Mutating a minibinder against Klebsiella CdiI

The surface covered by this binder consisted of an exposed strand edge, the side of a helix and nearby loops bearing acidic and aromatic side chains. It belonged to CdiI, a ribonuclease toxin immunity protein from Klebsiella.

Target sequence: MSEYIFEKVDCDNDPEWVVKEFFNSLNLSGNLHFGVERIVDKCGFGIEDTYCHFPDLEGSDPDFYFQGIMFGVWGGEIVVDELTGYKYTLMASEKYCLIHPEEKHKFERLMNKLTYCS

Starting minibinder, 72 residues: RKPPVLIITSSSFARYLRKFREFPPGSLLIYIPPGSLPPDLEIPDDIELEAVVTVVDENGEEVEVYLFRKKR

Folding the sequences together gives this model.
Amino acid sequence: MSEYIFEKVDCDNDPEWVVKEFFNSLNLSGNLHFGVERIVDKCGFGIEDTYCHFPDLEGSDPDFYFQGIMFGVWGGEIVVDELTGYKYTLMASEKYCLIHPEEKHKFERLMNKLTYCS
Amino acid sequence: RKPPVLIITSSSFARYLRKFREFPPGSLLIYIPPGSLPPDLEIPDDIELEAVVTVVDENGEEVEVYLFRKKR
Repeated sequence: MSEYIFEKVDCDNDPEWVVKEFFNSLNLSGNLHFGVERIVDKCGFGIEDTYCHFPDLEGSDPDFYFQGIMFGVWGGEIVVDELTGYKYTLMASEKYCLIHPEEKHKFERLMNKLTYCS
Repeated sequence: RKPPVLIITSSSFARYLRKFREFPPGSLLIYIPPGSLPPDLEIPDDIELEAVVTVVDENGEEVEVYLFRKKR
């Protein structure tokens, strides 16, 4: 609670506020590591109202005919380019490890992959 | 790529079942109820209960997990 990943999220003026709230929500439910793993693997997922989707251009559902990474929370949804999505994923991982240095070993390989991609 | 997965642990399962209909075909819903399934739950035609499995959580307690598949 007092250890937010992204503090003071500005839902009115930050066009990317959904991405920041997405990672805050994952952290609050204890699922940040799971979510970062899924994003590194480019595998969509949802936990309650918090979700992340990747494009499926070969499927039959046009809702997945987007370019980039889709992030969703209660009250908002955004598609950002891949570079932006991986940048936020790395930032969230780094902030989590500053708060929880005892868990840094769980994130090292993931952050290395994210640094290479961003 | 592995299909998307939706994880639900709350008693608001009926709401999230409707949300799961928005996931692509082949997606997996993992439902871990805090209690029992609602007795009046209606499962849409495009979603199938694939399995009910018992797992042991990190405290050694048995938990029933419901696995649904998005068919269409």

The binder's first strand paired with the target through backbone hydrogen bonds, from V5 and I7 to the target's G44, G46 and E48. The binder's helix lay by target D49, and the following loop rested on target F45, H53 and F64. All structures and binding effects here were computed, and none was tested experimentally. Each candidate was made from the baseline, the best design so far, and compared with it.

The first candidate changed L to Y at position 6, in the binder's first strand, where leucine lay against target G46. The predicted effect on binding was highly favorable, and Y6 entered the baseline. Tyrosine kept the G46 contact, reached target I47 and E48, and hydrogen bonded to the E48 backbone, although binder Y16 lost its hydrogen bond to E48. Glycine leaves a strand's surface open, so a flat ring with a polar tip probably covered this stretch better than leucine.

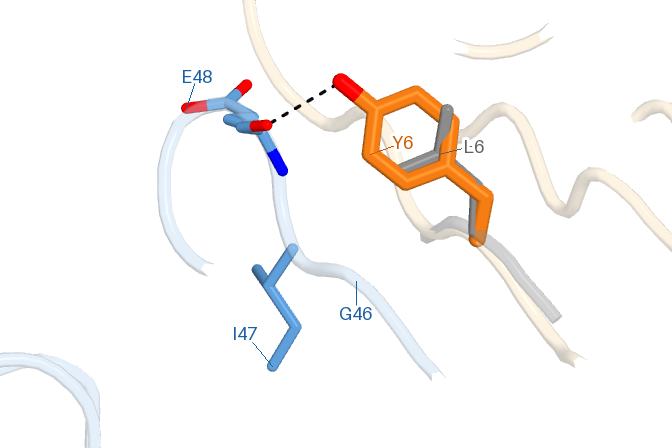
L to Y at position 6, with the old side chain gray, the new one orange, and target G46, I47 and E48 blue. The close-ups each come from a single predicted structure, whose polar contacts are dashed; the description keeps to bonds found in a majority of the models.

Next came I to V at position 7 with E to L at position 22. I7 touched target F34 and I47, while E22, in the helix, only grazed target D61 and F64. Edited this way, the binder was predicted to bind much less strongly. V7 kept the strand pairing but no longer reached F34, and L22 merely brushed F64. The shorter valine may have left a hydrophobic gap, though either mutation could have been responsible.

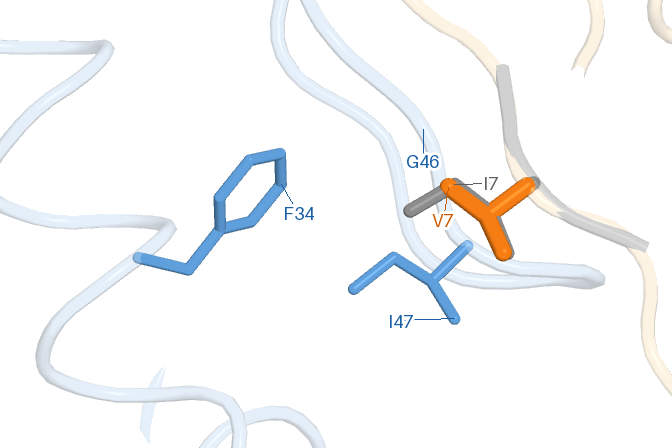
I to V at position 7, beside target F34, G46 and I47.

The lightly engaged glutamate was then changed alone, E to F at position 22. For this mutation, the model expected binding to fall sharply. No reliable bound arrangement emerged. The glutamate's faint contacts did not explain this, but the result cautioned against blaming the previous loss on valine alone.

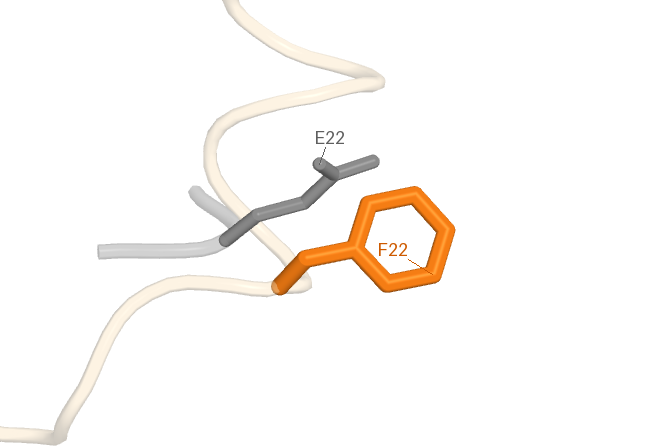
E to F at position 22, with no target residue near enough to draw.

Another candidate combined R to K at position 1 with Y to M at position 16. The terminal R1 skimmed target K42, F54 and P55, while Y16, in the helix, lay against target E48 and D49 and hydrogen bonded to D49. When it came to this pair, predicted binding got worse. K1 made a hydrogen bond to the K42 backbone, but M16 found no lasting contact. Losing the tyrosine's ring and hydroxyl plausibly outweighed the gain at the terminus.

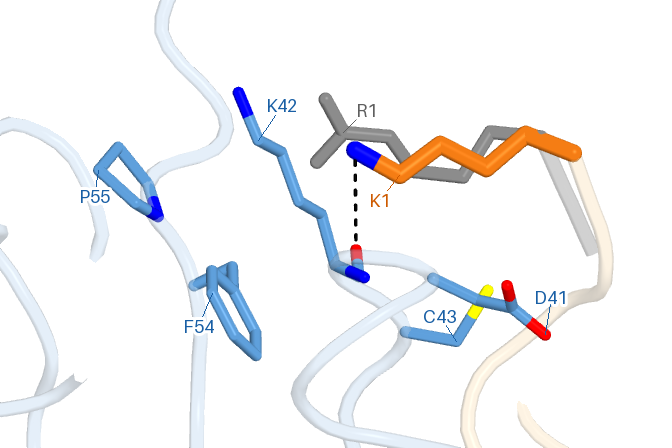
R to K at position 1, near target D41, K42, C43, F54 and P55.

Back in the first strand, I to V at position 8 trimmed a side chain that hardly reached target E48. This variant was a keeper, predicted to bind better, and V8 joined Y6 in the baseline. Valine touched E48 just as lightly, while binder I7 lost its contact with target I47 and binder S10 lost a hydrogen bond to E48. The contacts did not account for the improvement.

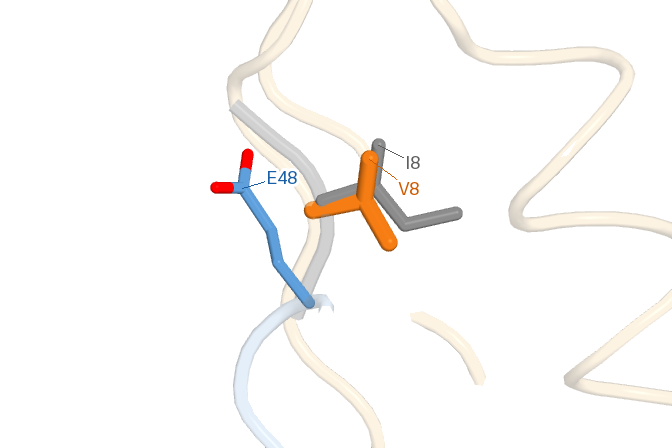
I to V at position 8, next to target E48.

F to Y at position 23 added a hydroxyl to a loop residue resting on target F45 and H53. The computed effect was unfavorable for binding. Y23 held on to H53 but lost F45, and target I47 now touched binder I7 instead of Y6. The hydroxyl may have been hard to accommodate, displacing the ring from part of its aromatic seat.

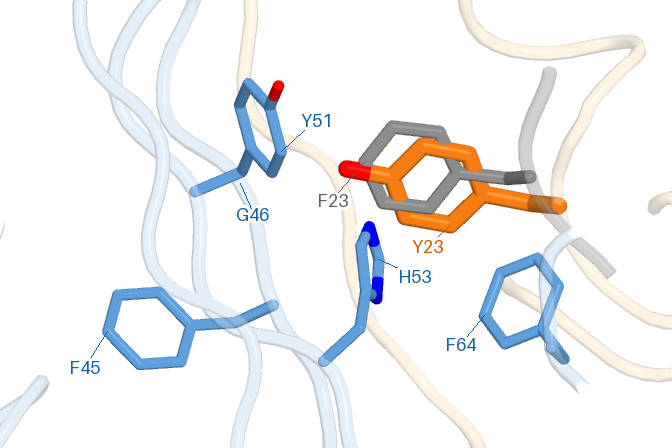
F to Y at position 23, among target F45, G46, Y51, H53 and F64.

Y to K at position 6 replaced the ring that spanned target G46, I47 and E48. With this mutation, the binder was expected to bind far less strongly. The model could not place it with confidence. Although a positive charge might seem suited to E48, tyrosine had bonded to that residue's backbone, and a flexible lysine probably could not reproduce its broad coverage.

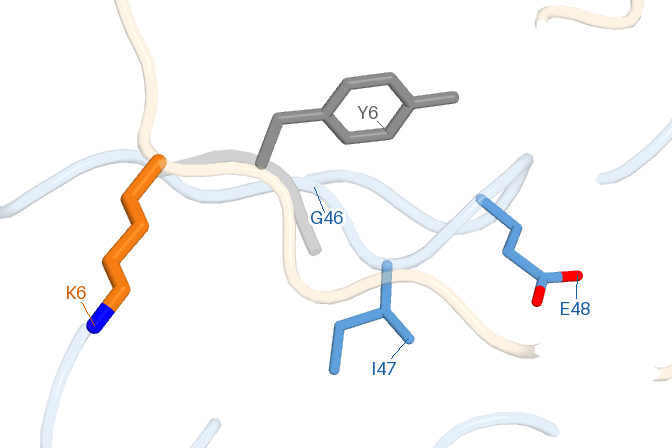
Y to K at position 6, beside target G46, I47 and E48.

F to N at position 23 put a small amide where the ring met target F45 and H53. Here the model expected a steep fall in binding. The complex was too uncertain for contacts to be read, but asparagine was presumably too short and polar for this aromatic patch.

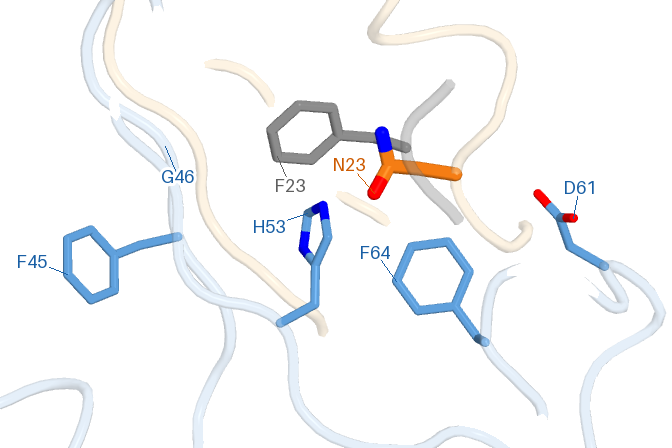
F to N at position 23, with target F45, G46, H53, D61 and F64.

In the binder's opening loop, P to E at position 3 altered a residue whose backbone hydrogen bonded to target R38. As for this mutation, predicted binding stayed about where it was, and the baseline kept proline. E3 made the same backbone bond without forming a salt bridge to R38. The side chain probably mattered little because the main chain supplied the contact.

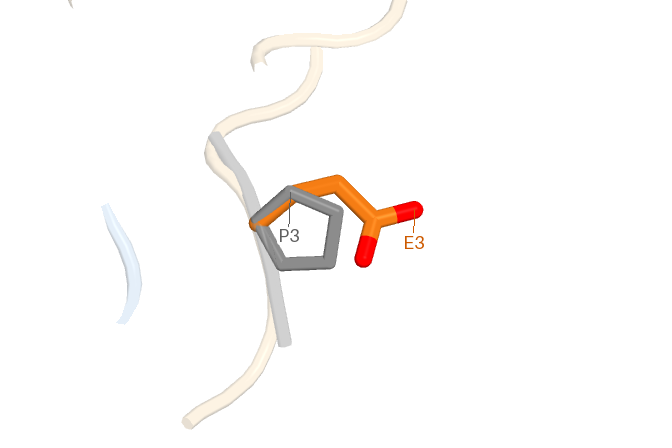
P to E at position 3, with no target residue close enough to show.

Y to P at position 6 exchanged the tyrosine lying along target G46 through E48 for proline. This variant was one to drop, with much worse predicted binding. It had no dependable docked structure. Proline lacks a backbone amide hydrogen and fits poorly within strands, so it may have distorted the pairing strand as well as removing the aromatic surface.

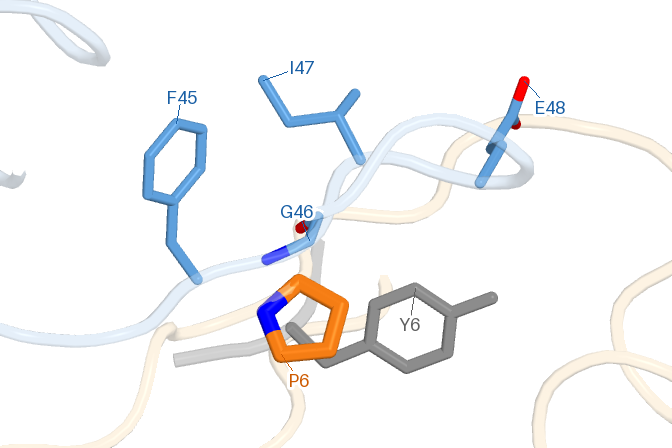
Y to P at position 6, laid onto the earlier design's pose, with target F45, G46, I47 and E48.

F to L at position 23 offered target F45 and H53 a branched hydrophobic side chain in place of the ring they had touched. The modelled effect on binding was strongly unfavorable. The binder's placement was unresolved. Alongside the tyrosine and asparagine results, this suggested that hydrophobicity alone was insufficient, and that the patch preferred a broad aromatic face without a hydroxyl at its tip.

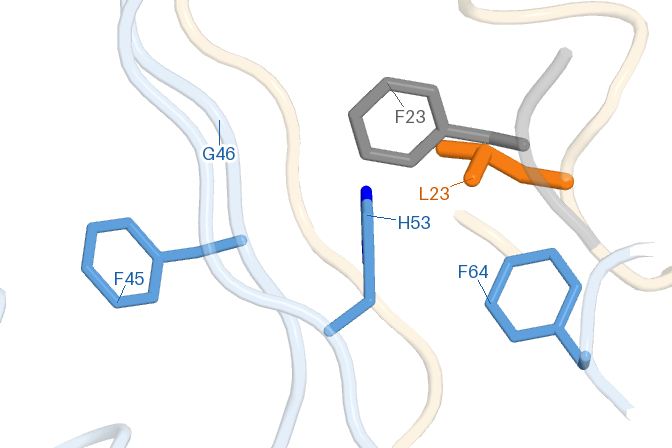
F to L at position 23, near target F45, G46, H53 and F64.

R to I at position 15 came together with P to W at position 24. R15, in the helix, formed a salt bridge with target D49, and the loop residue P24 sat against target F64. So mutated, the binder was predicted to hold the target much more weakly. No trustworthy complex was obtained. Loss of the charge pair, extra bulk in the loop, or both could have been the cause.

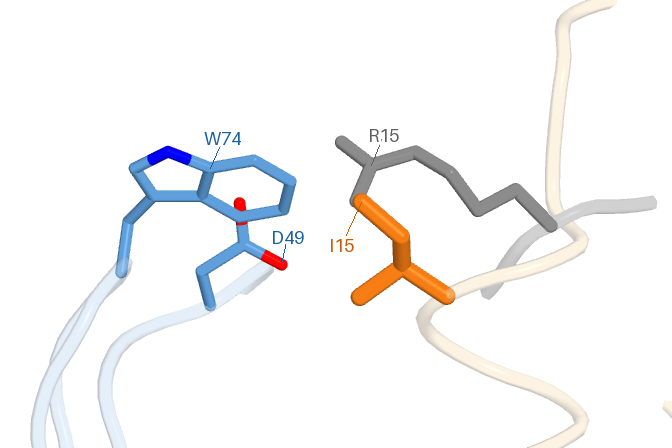
R to I at position 15, with target D49 and W74.

The next candidate paired K to R at position 2 with F to W at position 23. K2, in the opening loop, touched target C43, while F23 met target F45 and H53. For this pair, the model expected binding to rise, and both mutations joined Y6 and V8 in the baseline. R2 formed a salt bridge with target D41, though close to the like charge of target R38. W23 kept the aromatic contacts and added target G46, while binder Y6 lost touch with target I47. The larger ring and the new charge pair were both plausible contributors, but neither was tested alone.

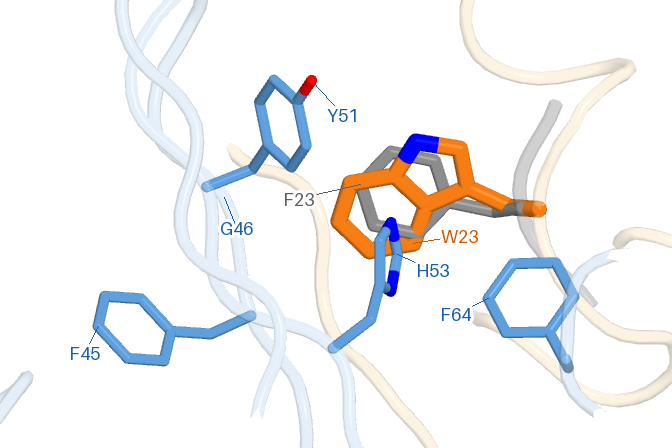
F to W at position 23, among target F45, G46, Y51, H53 and F64.

T to V at position 9 was tried with K to R at position 19. T9, just past the first strand, hydrogen bonded to target E48 through both backbone and side chain, while K19, in the helix, now only grazed target D49. When it came to these mutations, computed binding got much worse. V9 retained only the backbone bond. R19 gained a salt bridge to D49 and a hydrogen bond to the E48 backbone, but the binder shifted and its R1 left target K42. The missing hydroxyl or the shift may have cost more than the new bonds supplied.

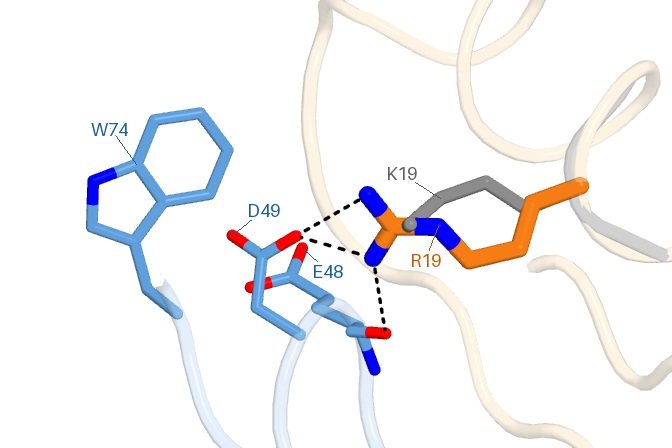
K to R at position 19, near target E48, D49 and W74.

P to T at position 4 accompanied Y to V at position 6. P4, just before the strand, rested on target G44, and Y6 covered target G46 and E48. This variant was dropped, as it was predicted to bind far worse. Its bound position could not be established. Losing tyrosine fitted the earlier results at position 6, although removing the rigid proline may also have contributed.

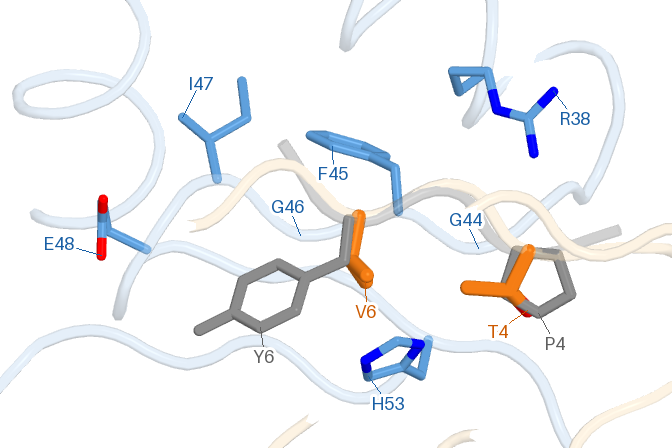
P to T at position 4 and Y to V at position 6, with target R38, G44 through E48, and H53.

Within the strand, V to M at position 5 was combined with V to T at position 8. V5 touched target R38 and paired with target G44 and G46, while V8 skimmed target E48. The predicted effect was unfavorable for binding. M5 kept those contacts and added target F34, and T8 hydrogen bonded to E48, but binder S10 lost its backbone bond to E48. That loss, or exchanging a strand-favoring valine for flexible methionine, might have outweighed the additions.

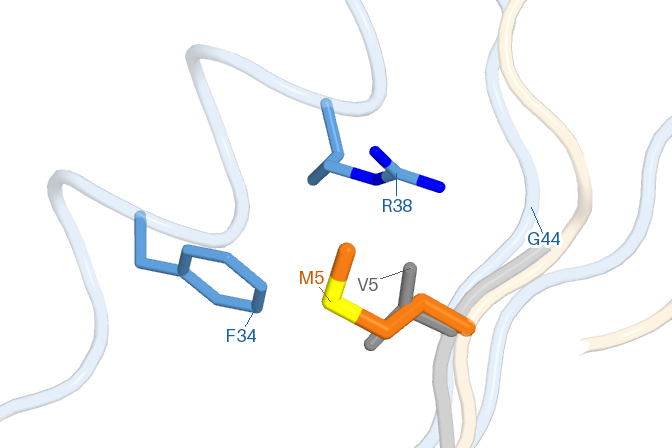
V to M at position 5, beside target F34, R38 and G44.

P to Y at position 24 changed only the proline lying against target F64. With this mutation, the binder was expected to bind much less strongly. Y24 touched target D56 as well as F64, yet binder R1 lost target K42 and binder V5 lost target R38. Proline may have held the loop in a shape that seated the whole binder, so extra local contact was a poor guide.

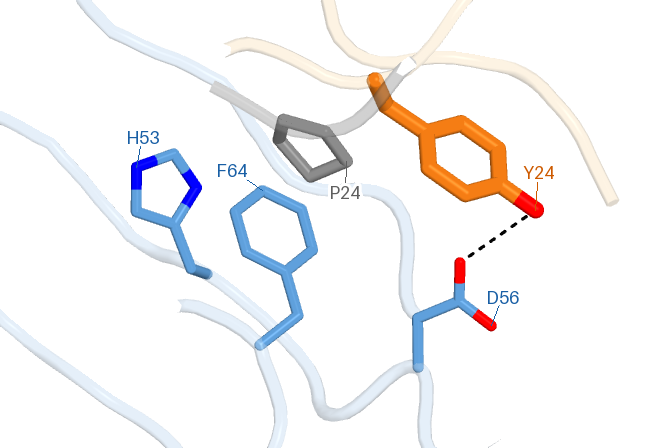
P to Y at position 24, with target H53, D56 and F64.

R to Q at position 2 was coupled with P to N at position 24, replacing the partners of target D41 and F64, respectively. For these mutations, the model expected binding to fall a long way. It gave no credible arrangement of the complex. Neutral glutamine cannot form a salt bridge, and asparagine lacks proline's rigidity, so either could have mattered.

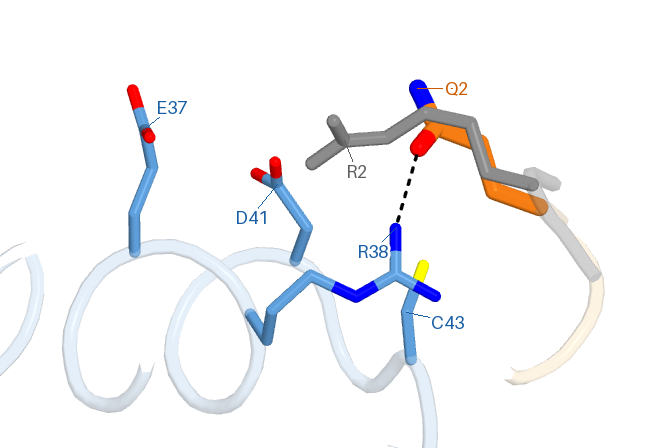
R to Q at position 2, near target E37, R38, D41 and C43.

L to I at position 67 altered a residue in the binder's fourth strand that had no persistent contact with the target. In this case, predicted binding stayed roughly where it was, and leucine was retained. I67 likewise made no stable contact, so this conservative exchange probably lay too far from the interface to matter.

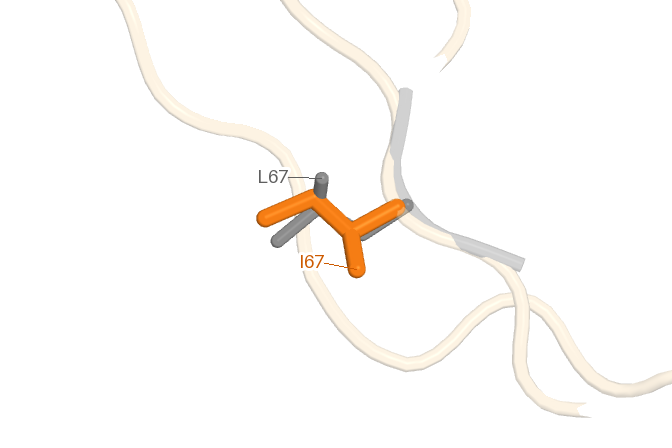
L to I at position 67, with no target residue within drawing range.

The best design overall carried K to R at position 2, L to Y at position 6, I to V at position 8 and F to W at position 23. It was predicted to bind far better than the starting design, and its interface was modelled with confidence.

Final sequence: RRPPVYIVTSSSFARYLRKFREWPPGSLLIYIPPGSLPPDLEIPDDIELEAVVTVVDENGEEVEVYLFRKKR

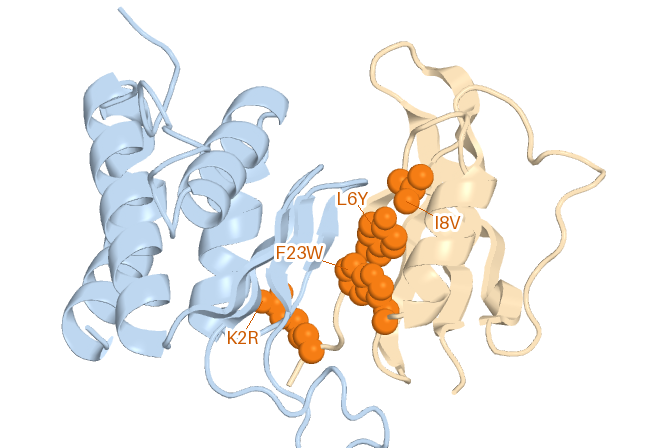
The whole final complex, with the target pale blue, the binder pale orange and the side chains that differ from the start as orange spheres.

The predictions favored a binder whose strand paired with target G44, G46 and E48 through V5 and I7, with tyrosine at position 6 covering the glycine and bonding to the E48 backbone. That tyrosine gave the clearest single gain, and valine at position 8 helped for reasons the contacts left unclear. Over target F45 and H53, they favored phenylalanine or tryptophan at position 23, followed by proline against target F64. Tryptophan's advantage appeared only alongside arginine at position 2, which faced target D41. Around the acidic E48 and D49 of the target, the favored design kept the hydrogen bonding of T9, S10 and Y16 and the positive charge of R15, though none of these was mutated alone.

The predictions argued against lysine or proline at position 6, against leucine, asparagine or tyrosine at position 23, and against replacing P24. They also discouraged hydrophobic replacements for E22, despite its slight contact, and gave no reward for new contacts that came with a shifted binder or a lost backbone hydrogen bond.